# Fitting a minibinder to a DUF4160 domain

The edge of a β-strand poses a double chemical problem. Its backbone needs hydrogen-bond partners at the right distances and angles, while the side chains around it need a surface that matches their shape and polarity. The site considered here, on a DUF4160 domain-containing protein from Hyphomicrobiales, combines such a strand with neighboring loops and a helix. The binder is an 89-residue miniprotein. All structures and binding effects described here are predicted by computation, not measured in a laboratory.

Target sequence: MPTVLRWGPYRAFFYSNESGEPAHVHVRAGNSEAKFWLHDLSIAVNAGFSAHEIDAILRHLRSHRELLEGKWHEHFGN

Starting binder: MSKAERIKRKLYATLSRDLKRKYGLEIKELEVEQLGENTFLFLVRFNSPKYKPGGYIVKLKEDGTISFDFVFRDKEGKVKSVKGRIRLN

Computed backbone of the complex, before any changes:
């Protein structure tokens, strides 16, 4: 599972077995993890992050959306 | 009745009331799926097209409770939440 972004306690990455889904990114910190669709940054799944943590994560992802979408296409070949 | 169905009923009662009171939102559909022995996925669909469906994974504690902080985004991108607890026993 390659890390595509790292900041503070957070690590953004892709799972290799999700290539058939719309572009998305997982974010992990400690024992918490969430999945976000890259198209609109909506929350697909949240496992343990609070509202404040989600808000902080979304601010960072929004700043890097084009990078994340580009890395998705590089990793999975469209 | 399965654990998932019991959790669904209790979660629906609590979450629906609090979402309506706090944000004026109504749940169109709530699904609960057991992912493991004590791990459950909630999927919430709102009765408003402004809001996307969302999932939340929680754990059933040894004391028979589930605590949750249901976090979602509205149409404008603002992060909102409803906290609560249900007791299964």
């Amino acid at each position: 599972m390659p890390t595509v972004l790292r900041w503070g306690p957070y690590r953004a990455f892709f799972y290799s077995n999700e290539s058939g889904e719309p572009a998305h990114v997982h974010v992990r910190a400690g024992n918490s993890e969430a999945k976000f669709w890259l198209h609109d940054l909506s929350i697909a799944v949240n496992a343990g992050f609070s509202a404040h943590e989600i808000d902080a994560i979304l601010r960072h992802l929004r700043s890097h959306r084009e990078l994340l979408e580009g890395k998705w296409h590089e990793h999975f070949g469209n | 009745m399965s654990k998932a169905e019991r959790i669904k009923r209790k979660l629906y009662a609590t979450l629906s009331r609090d979402l309506k009171r706090k944000y004026g939102l109504e749940i169109k559909e709530l699904e609960v799926e057991q992912l493991g022995e004590n791990t459950f996925l909630f999927l919430v669909r709102f009765n408003s097209p402004k809001y996307k469906p969302g999932g939340y994974i929680v754990k059933l504690k040894e004391d028979g409770t589930i605590s949750f902080d249901f976090v979602f985004r509205d149409k404008e991108g603002k992060v909102k939440s409803v906290k609560g607890r249900i007791r299964l026993n």

At the start, binder strand 3 pairs with the backbone of target Ala44 and Asn46. Binder strands 4 and 5 reach the target helix at Ala51, Ile54 and Asp55.

## Mutant 1: G55Q

The predicted effect of G55Q on binding, judged against the starting design, is a reduction. Binder Gly55, in strand 3, makes backbone hydrogen bonds with target Ala44 and Asn46. With glutamine there, the binder cannot be placed reliably on the target. A long polar side chain may be hard to accommodate where the strands meet, and Gly55 stays.

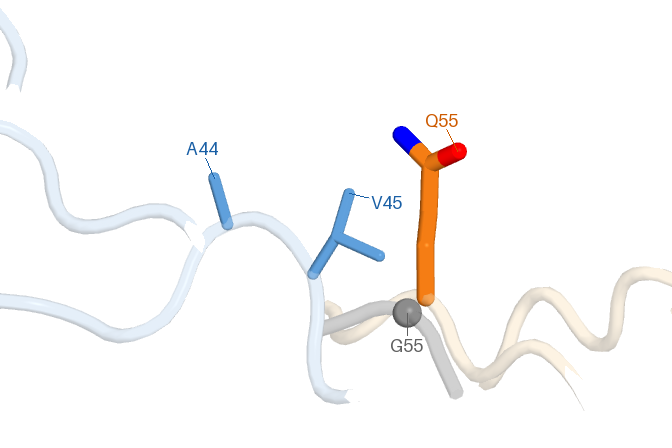
G55Q beside target Ala44 and Val45, with the old residue in gray, the new one in orange and target residues in blue. In every panel, a dashed line is a polar contact in that particular model; the text counts only contacts that most of the models share.

## Mutant 2: Y56Q+V71I

The Y56Q+V71I mutant is set against the starting design, and its predicted binding is inferior. Binder Tyr56, in strand 3, originally lies against target Asn46, while binder Val71, in strand 4, meets target Ala51 and Ile54. The mutant yields no dependable model of the complex. Isoleucine may crowd the helix, but the effects of the two replacements cannot be separated, and the pair is dropped.

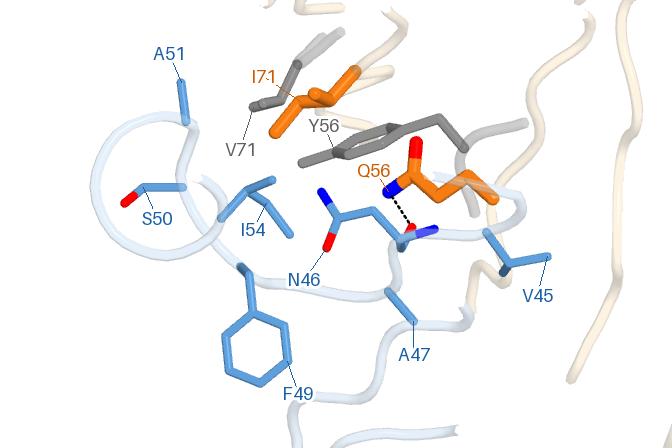
Y56Q+V71I, with target residues including Asn46, Ala51 and Ile54.

## Mutant 3: K52Q

K52Q is expected to leave the binder holding the target less tightly than the starting design does. Lys52, in a binder loop, forms a salt bridge with target Asp40. Glutamine is polar but uncharged, and the mutant's position on the target becomes uncertain. The charge pair plausibly anchors this end of the interface, and lysine is retained.

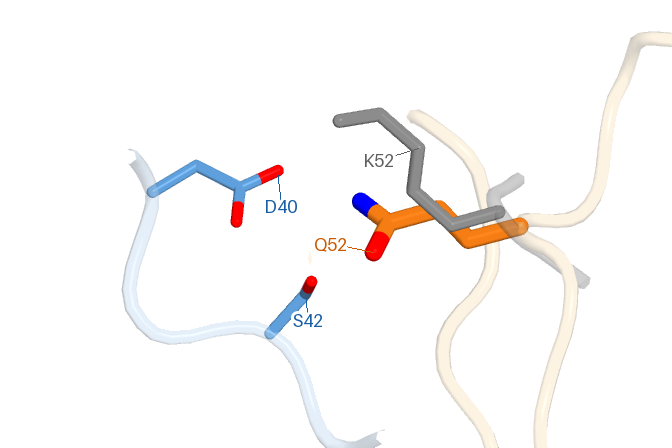
K52Q with target Asp40 and Ser42.

## Mutant 4: L43T+Y56Q

Here is what L43T+Y56Q does to the starting design: it greatly raises predicted affinity. Binder Gln56 still rests against target Asn46, as tyrosine does, and adds hydrogen bonds to that residue's side chain and backbone. An amide suits this partner because it can both donate and accept hydrogen bonds. Binder position 43, in strand 2, makes no lasting target contact as leucine or threonine, although nearby binder Leu41 gains contact with target Val45.

The new hydrogen bonds are an attractive explanation, but Y56Q also appears in the weaker mutant 2, and neither replacement is tested alone. Both are carried forward in the best design so far.

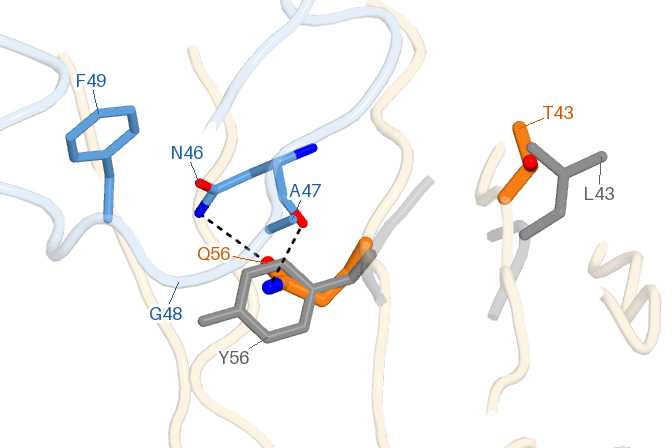
L43T+Y56Q with target Asn46, Ala47, Gly48 and Phe49.

## Mutant 5: S81W

In the S81W mutant, the binder's modelled hold on the target is much weaker than in the best design so far. Binder Ser81, in strand 5, only grazes target Ala51, whereas tryptophan presses against it. Elsewhere, binder Gln56 loses its hydrogen bond to the side chain of target Asn46, and binder Arg73 and Val79 lose contact with target Ile43 and Ile54, respectively. The bulky ring appears to gain a local contact at the expense of the wider fit, so Ser81 stays.

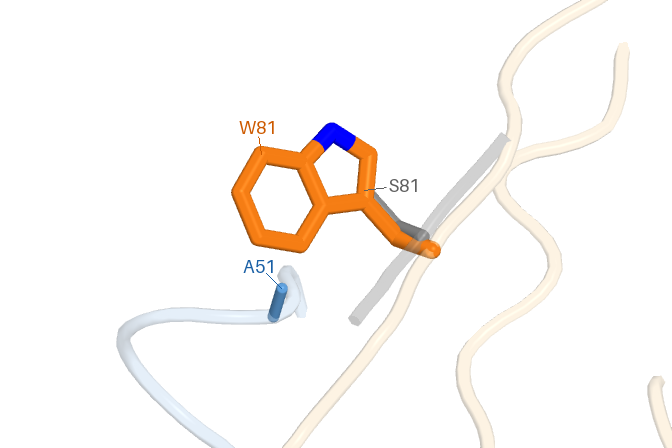
S81W beside target Ala51.

## Mutant 6: G55V

The computed effect of G55V on binding, judged against the best design so far, is a large reduction. Binder Gly55 here makes backbone hydrogen bonds with target Ile43, Ala44 and Asn46. Valine keeps only the pairing with Asn46, while adding nonpolar contact with target Val45. Binder Asp69 gains a hydrogen bond to the backbone of target Ala51, but binder Leu41 leaves Val45 and binder Gln56 loses its bond to the Asn46 backbone. In this setting, the disturbed strand pairing seems to outweigh the gains, and the replacement is not kept.

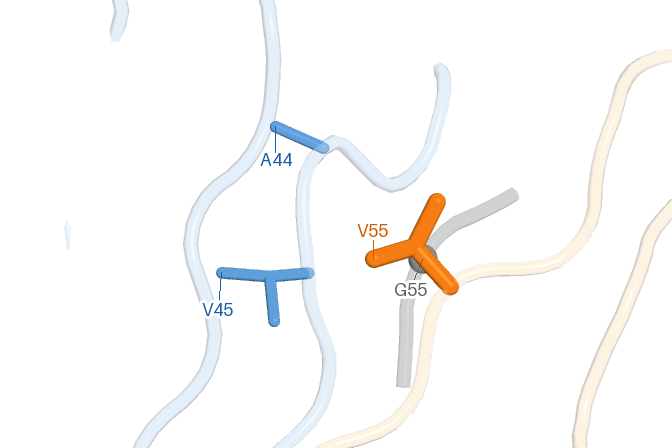
G55V with target Ala44 and Val45.

## Mutant 7: P53A

Set against the best design so far, the P53A mutant shows inferior predicted binding. Proline and alanine at this binder loop position both merely brush target Ser42 and Ile43. However, binder Gln56 loses its hydrogen bond to the side chain of target Asn46, and binder Arg73 loses contact with target Ile43. Proline restricts backbone rotation, so it may help indirectly by shaping the loop. It remains in place.

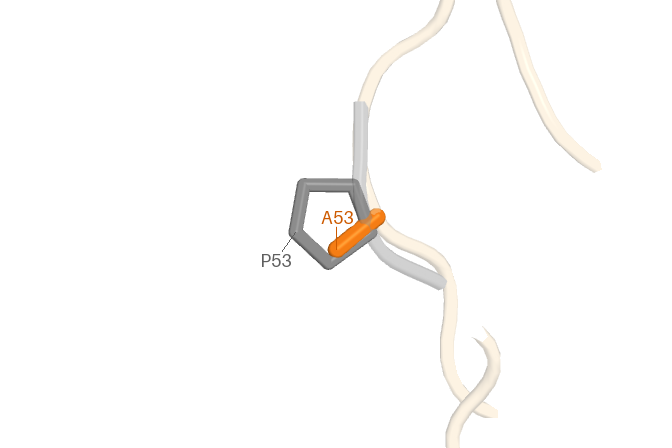
P53A, with no target residue near enough to be drawn.

## Mutant 8: I57W

I57W is predicted to leave the binder attached far less tightly than the best design so far. Binder Ile57, in strand 3, sits against target Val45 and Ala47 while its backbone pairs with target Asn46. With tryptophan, no convincing bound arrangement emerges. The indole ring is probably too large to fit while the strands stay paired, and Ile57 is kept.

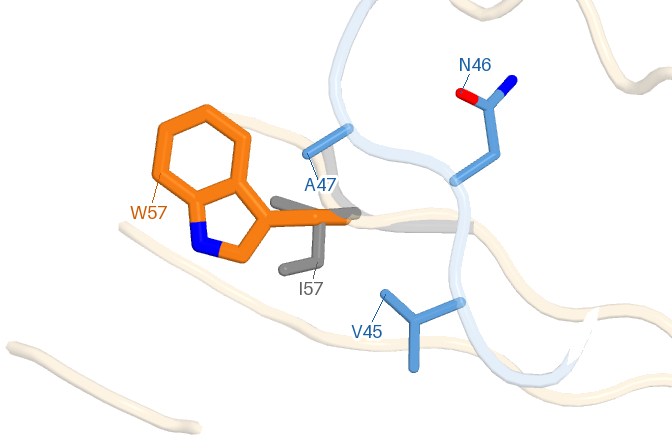
The I57W mutant laid onto the earlier design's pose, with target Val45, Asn46 and Ala47.

## Mutant 9: R73W

Applied to the best design so far, R73W sharply lowers predicted affinity. Binder Arg73, in strand 4, donates hydrogen bonds to the backbone of target Asp40 and Leu41 and lies against target Ile43. The tryptophan mutant has no reliable placement on the target. A rigid aromatic group presumably cannot reach that backbone as a flexible, polar-tipped chain can, and the replacement is discarded.

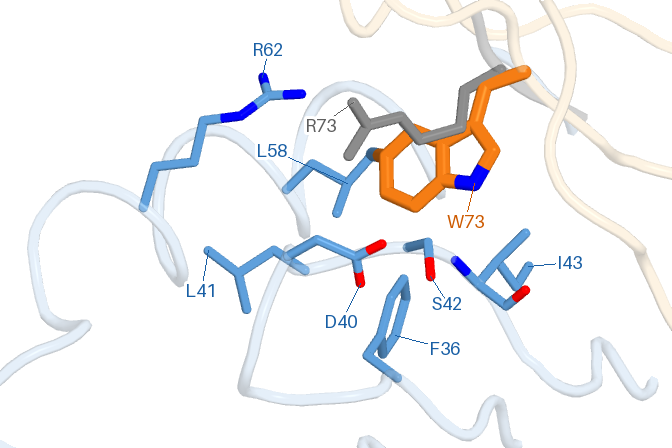
R73W among target residues including Asp40, Leu41, Ile43, Leu58 and Arg62.

## Mutant 10: P53M+G77R

In the P53M+G77R mutant, the computed hold on the target is much weaker than in the best design so far. Binder Met53 only skims target Ile43, losing proline's faint contact with target Ser42. In strand 5, binder Gly77 lies just within reach of target Arg62, whereas arginine finds no consistent partner. Binder Leu41 also loses contact with target Val45.

These small changes do not explain so large a loss. Altered backbone preferences or added positive charge near Arg62 could contribute. Neither replacement is kept.

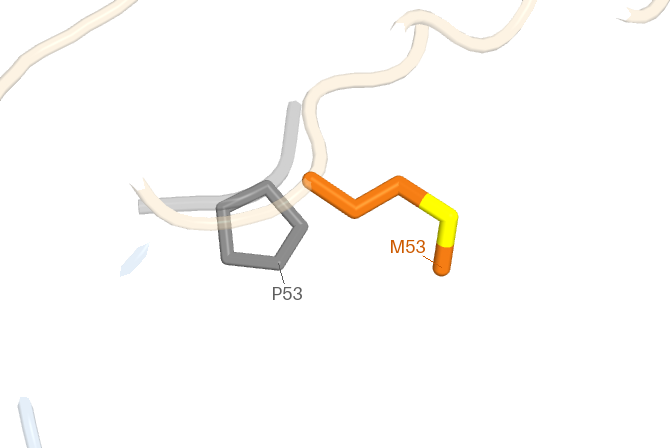
P53M, with no target residue close enough to appear.

## Mutant 11: R73Q

Judged against the best design so far, the predicted effect of R73Q on binding is an improvement. Binder Gln73 preserves the contact with target Ile43 and hydrogen-bonds to its backbone, in place of arginine's bonds to target Asp40 and Leu41. It also removes a positive charge that, in the starting design, lies near target Arg62. A slender, neutral side chain may therefore supply hydrogen bonding without repulsion. R73Q joins L43T+Y56Q in the best design so far.

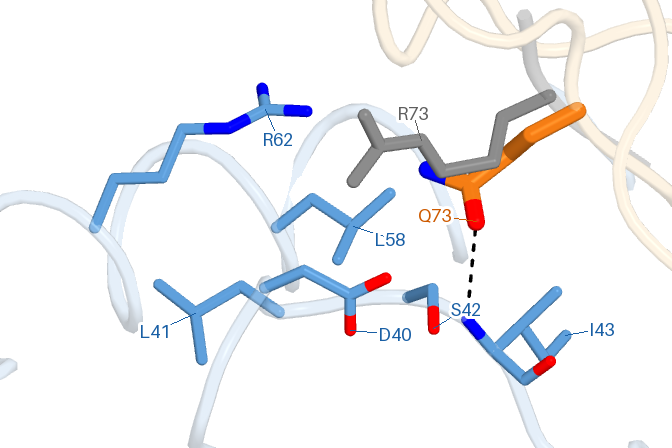
R73Q with target residues including Asp40, Leu41, Ile43 and Arg62.

## Mutant 12: V71T

The V71T mutant is compared with the best design so far, and its modelled binding is inferior. Threonine has nearly the shape of valine, with a hydroxyl in place of one methyl group. Binder Thr71 keeps the contact with target Ala51 but loses that with target Ile54. It hydrogen-bonds to target Asn46, while binder Gln56 loses its own bond to that side chain. The mutant apparently gives up nonpolar contact merely to exchange polar partners, so Val71 stays.

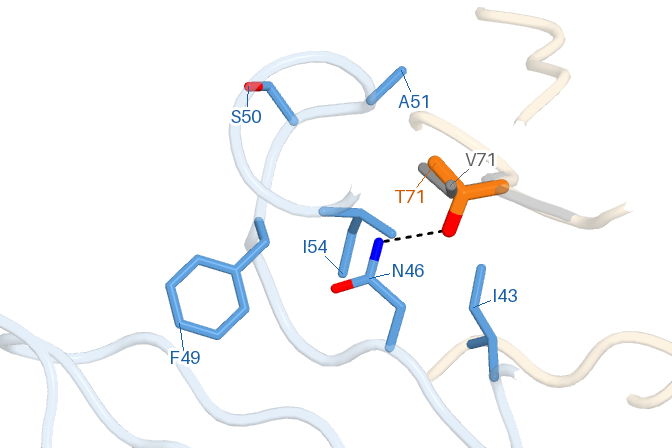
V71T with target residues including Asn46, Ala51 and Ile54.

## Mutant 13: F72D+V79A

F72D+V79A is expected to leave the binder gripping the target far less tightly than the best design so far. Before the change, binder Val79, in strand 5, covers target Ala51, Ile54 and Asp55, while binder Phe72, in strand 4, scarcely meets target Ile43. The mutant complex cannot be modelled with confidence. Alanine may leave a gap against the helix, and aspartate may destabilize the binder's own sheet. Either could be responsible, and both are dropped.

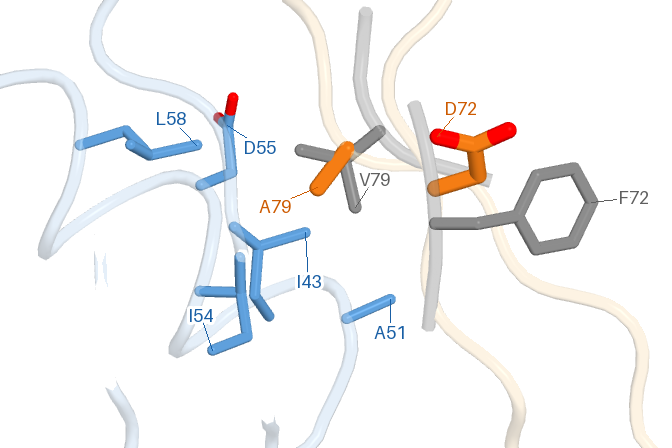
F72D+V79A with target Ile43, Ala51, Ile54, Asp55 and Leu58.

## Mutant 14: L41Y

Here is what L41Y does to the best design so far: it keeps predicted affinity about the same. At this position in binder strand 2, both leucine and tyrosine touch target Val45. Binder Gln73 gains a hydrogen bond to the backbone of the target's own Leu41, while binder Gly55 loses its pairing with target Ala44 and binder Val79 leaves target Ile54. Gains and losses seem to balance, and the binder keeps its leucine.

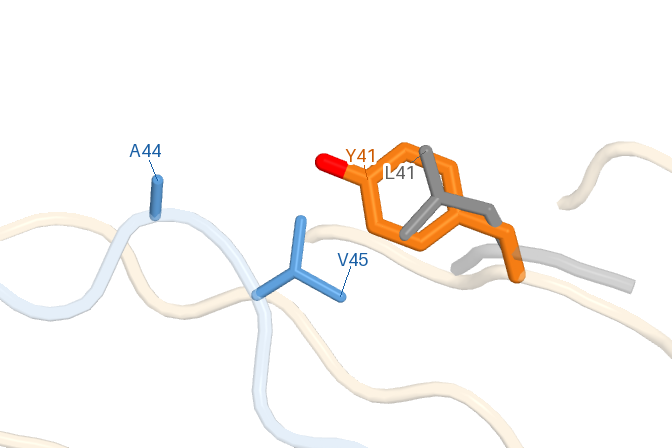
L41Y in the binder, beside target Ala44 and Val45.

## Mutant 15: G54I

In the G54I mutant, the predicted hold on the target is essentially unchanged from the best design so far. Binder Gly54, in strand 3, lightly touches target Ala44, and isoleucine adds only a glancing contact with target Ile43. Binder Gln73 gains contact with target Leu58. Binder Leu41 and Lys52 no longer rest against target Val45 and Ser42, respectively, and binder Gln56 loses its bond to the side chain of target Asn46. Evidently that bond can be lost without a net penalty. G54I is not carried forward.

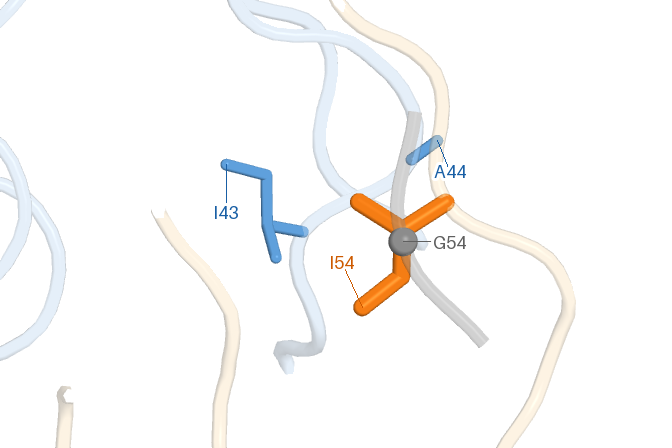
G54I with target Ile43 and Ala44.

## Mutant 16: G55V

The predicted effect of G55V on binding, judged against the best design so far, is an improvement. Binder Val55 adds contact with target Val45 and keeps the backbone pairing with target Asn46, though not with Ala44. Binder Asp69 meets target Ser50 and hydrogen-bonds to the backbone of target Ala51, while binder Gln73 gains a bond to the backbone of target Leu41. In exchange, binder Leu41 and Val79 leave target Val45 and Ile54, respectively, and binder Gln56 loses its bond to the Asn46 backbone.

This sequence differs from mutant 6 only by R73Q, so the predicted value of valine depends on binder position 73. Glutamine may accommodate a shifted fit that arginine cannot. G55V is kept.

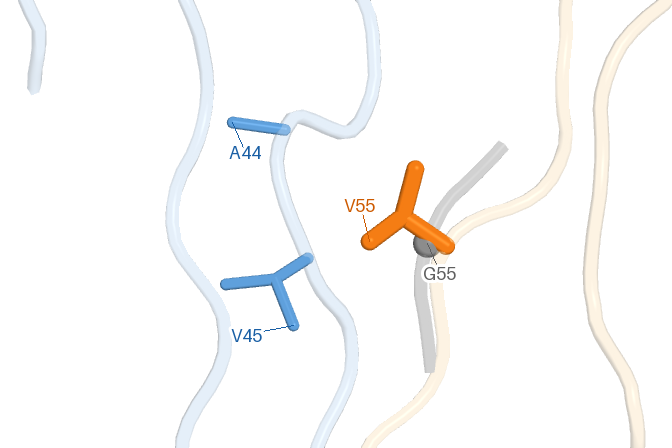
G55V beside target Ala44 and Val45.

## The design with L43T+G55V+Y56Q+R73Q

Mutant 16 is the best design overall. Its predicted binding is far better than that of the starting design, and its interface is modelled with confidence.

Final binder: MSKAERIKRKLYATLSRDLKRKYGLEIKELEVEQLGENTFLFTVRFNSPKYKPGVQIVKLKEDGTISFDFVFQDKEGKVKSVKGRIRLN

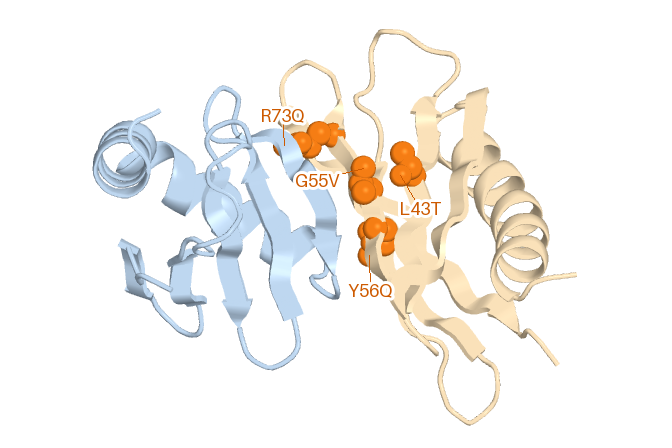
The final complex, with the target in pale blue, the binder in pale orange and side chains that differ from the start as orange spheres.

## What this target wants from a binder

The predictions favor a binder strand paired with the backbone of target Asn46, with moderately sized nonpolar side chains over target Val45 and Ala47. Binder Ile57 fills this role, joined by Val55 when position 73 is glutamine. Between them, binder Gln56, favored together with Thr43, offers an amide to Asn46.

Against the target helix, the predictions favor compact nonpolar residues, binder Val71 and Val79, with binder Asp69 bonding to the backbone of target Ala51. At the other end of the site, they favor a positive charge at binder position 52 for target Asp40, proline at position 53, and a neutral, flexible amide at position 73 for the backbone of target Leu41 and Ile43.

Binder positions 41 and 54 tolerate the larger residues tried. The predictions argue against tryptophan at binder positions 57, 73 and 81, threonine at 71 and, at least in the starting design, glutamine at 55. They also disfavor the pairs Y56Q+V71I, P53M+G77R and F72D+V79A. On this surface, an added contact appears to help only when the rest of the interface can accommodate it.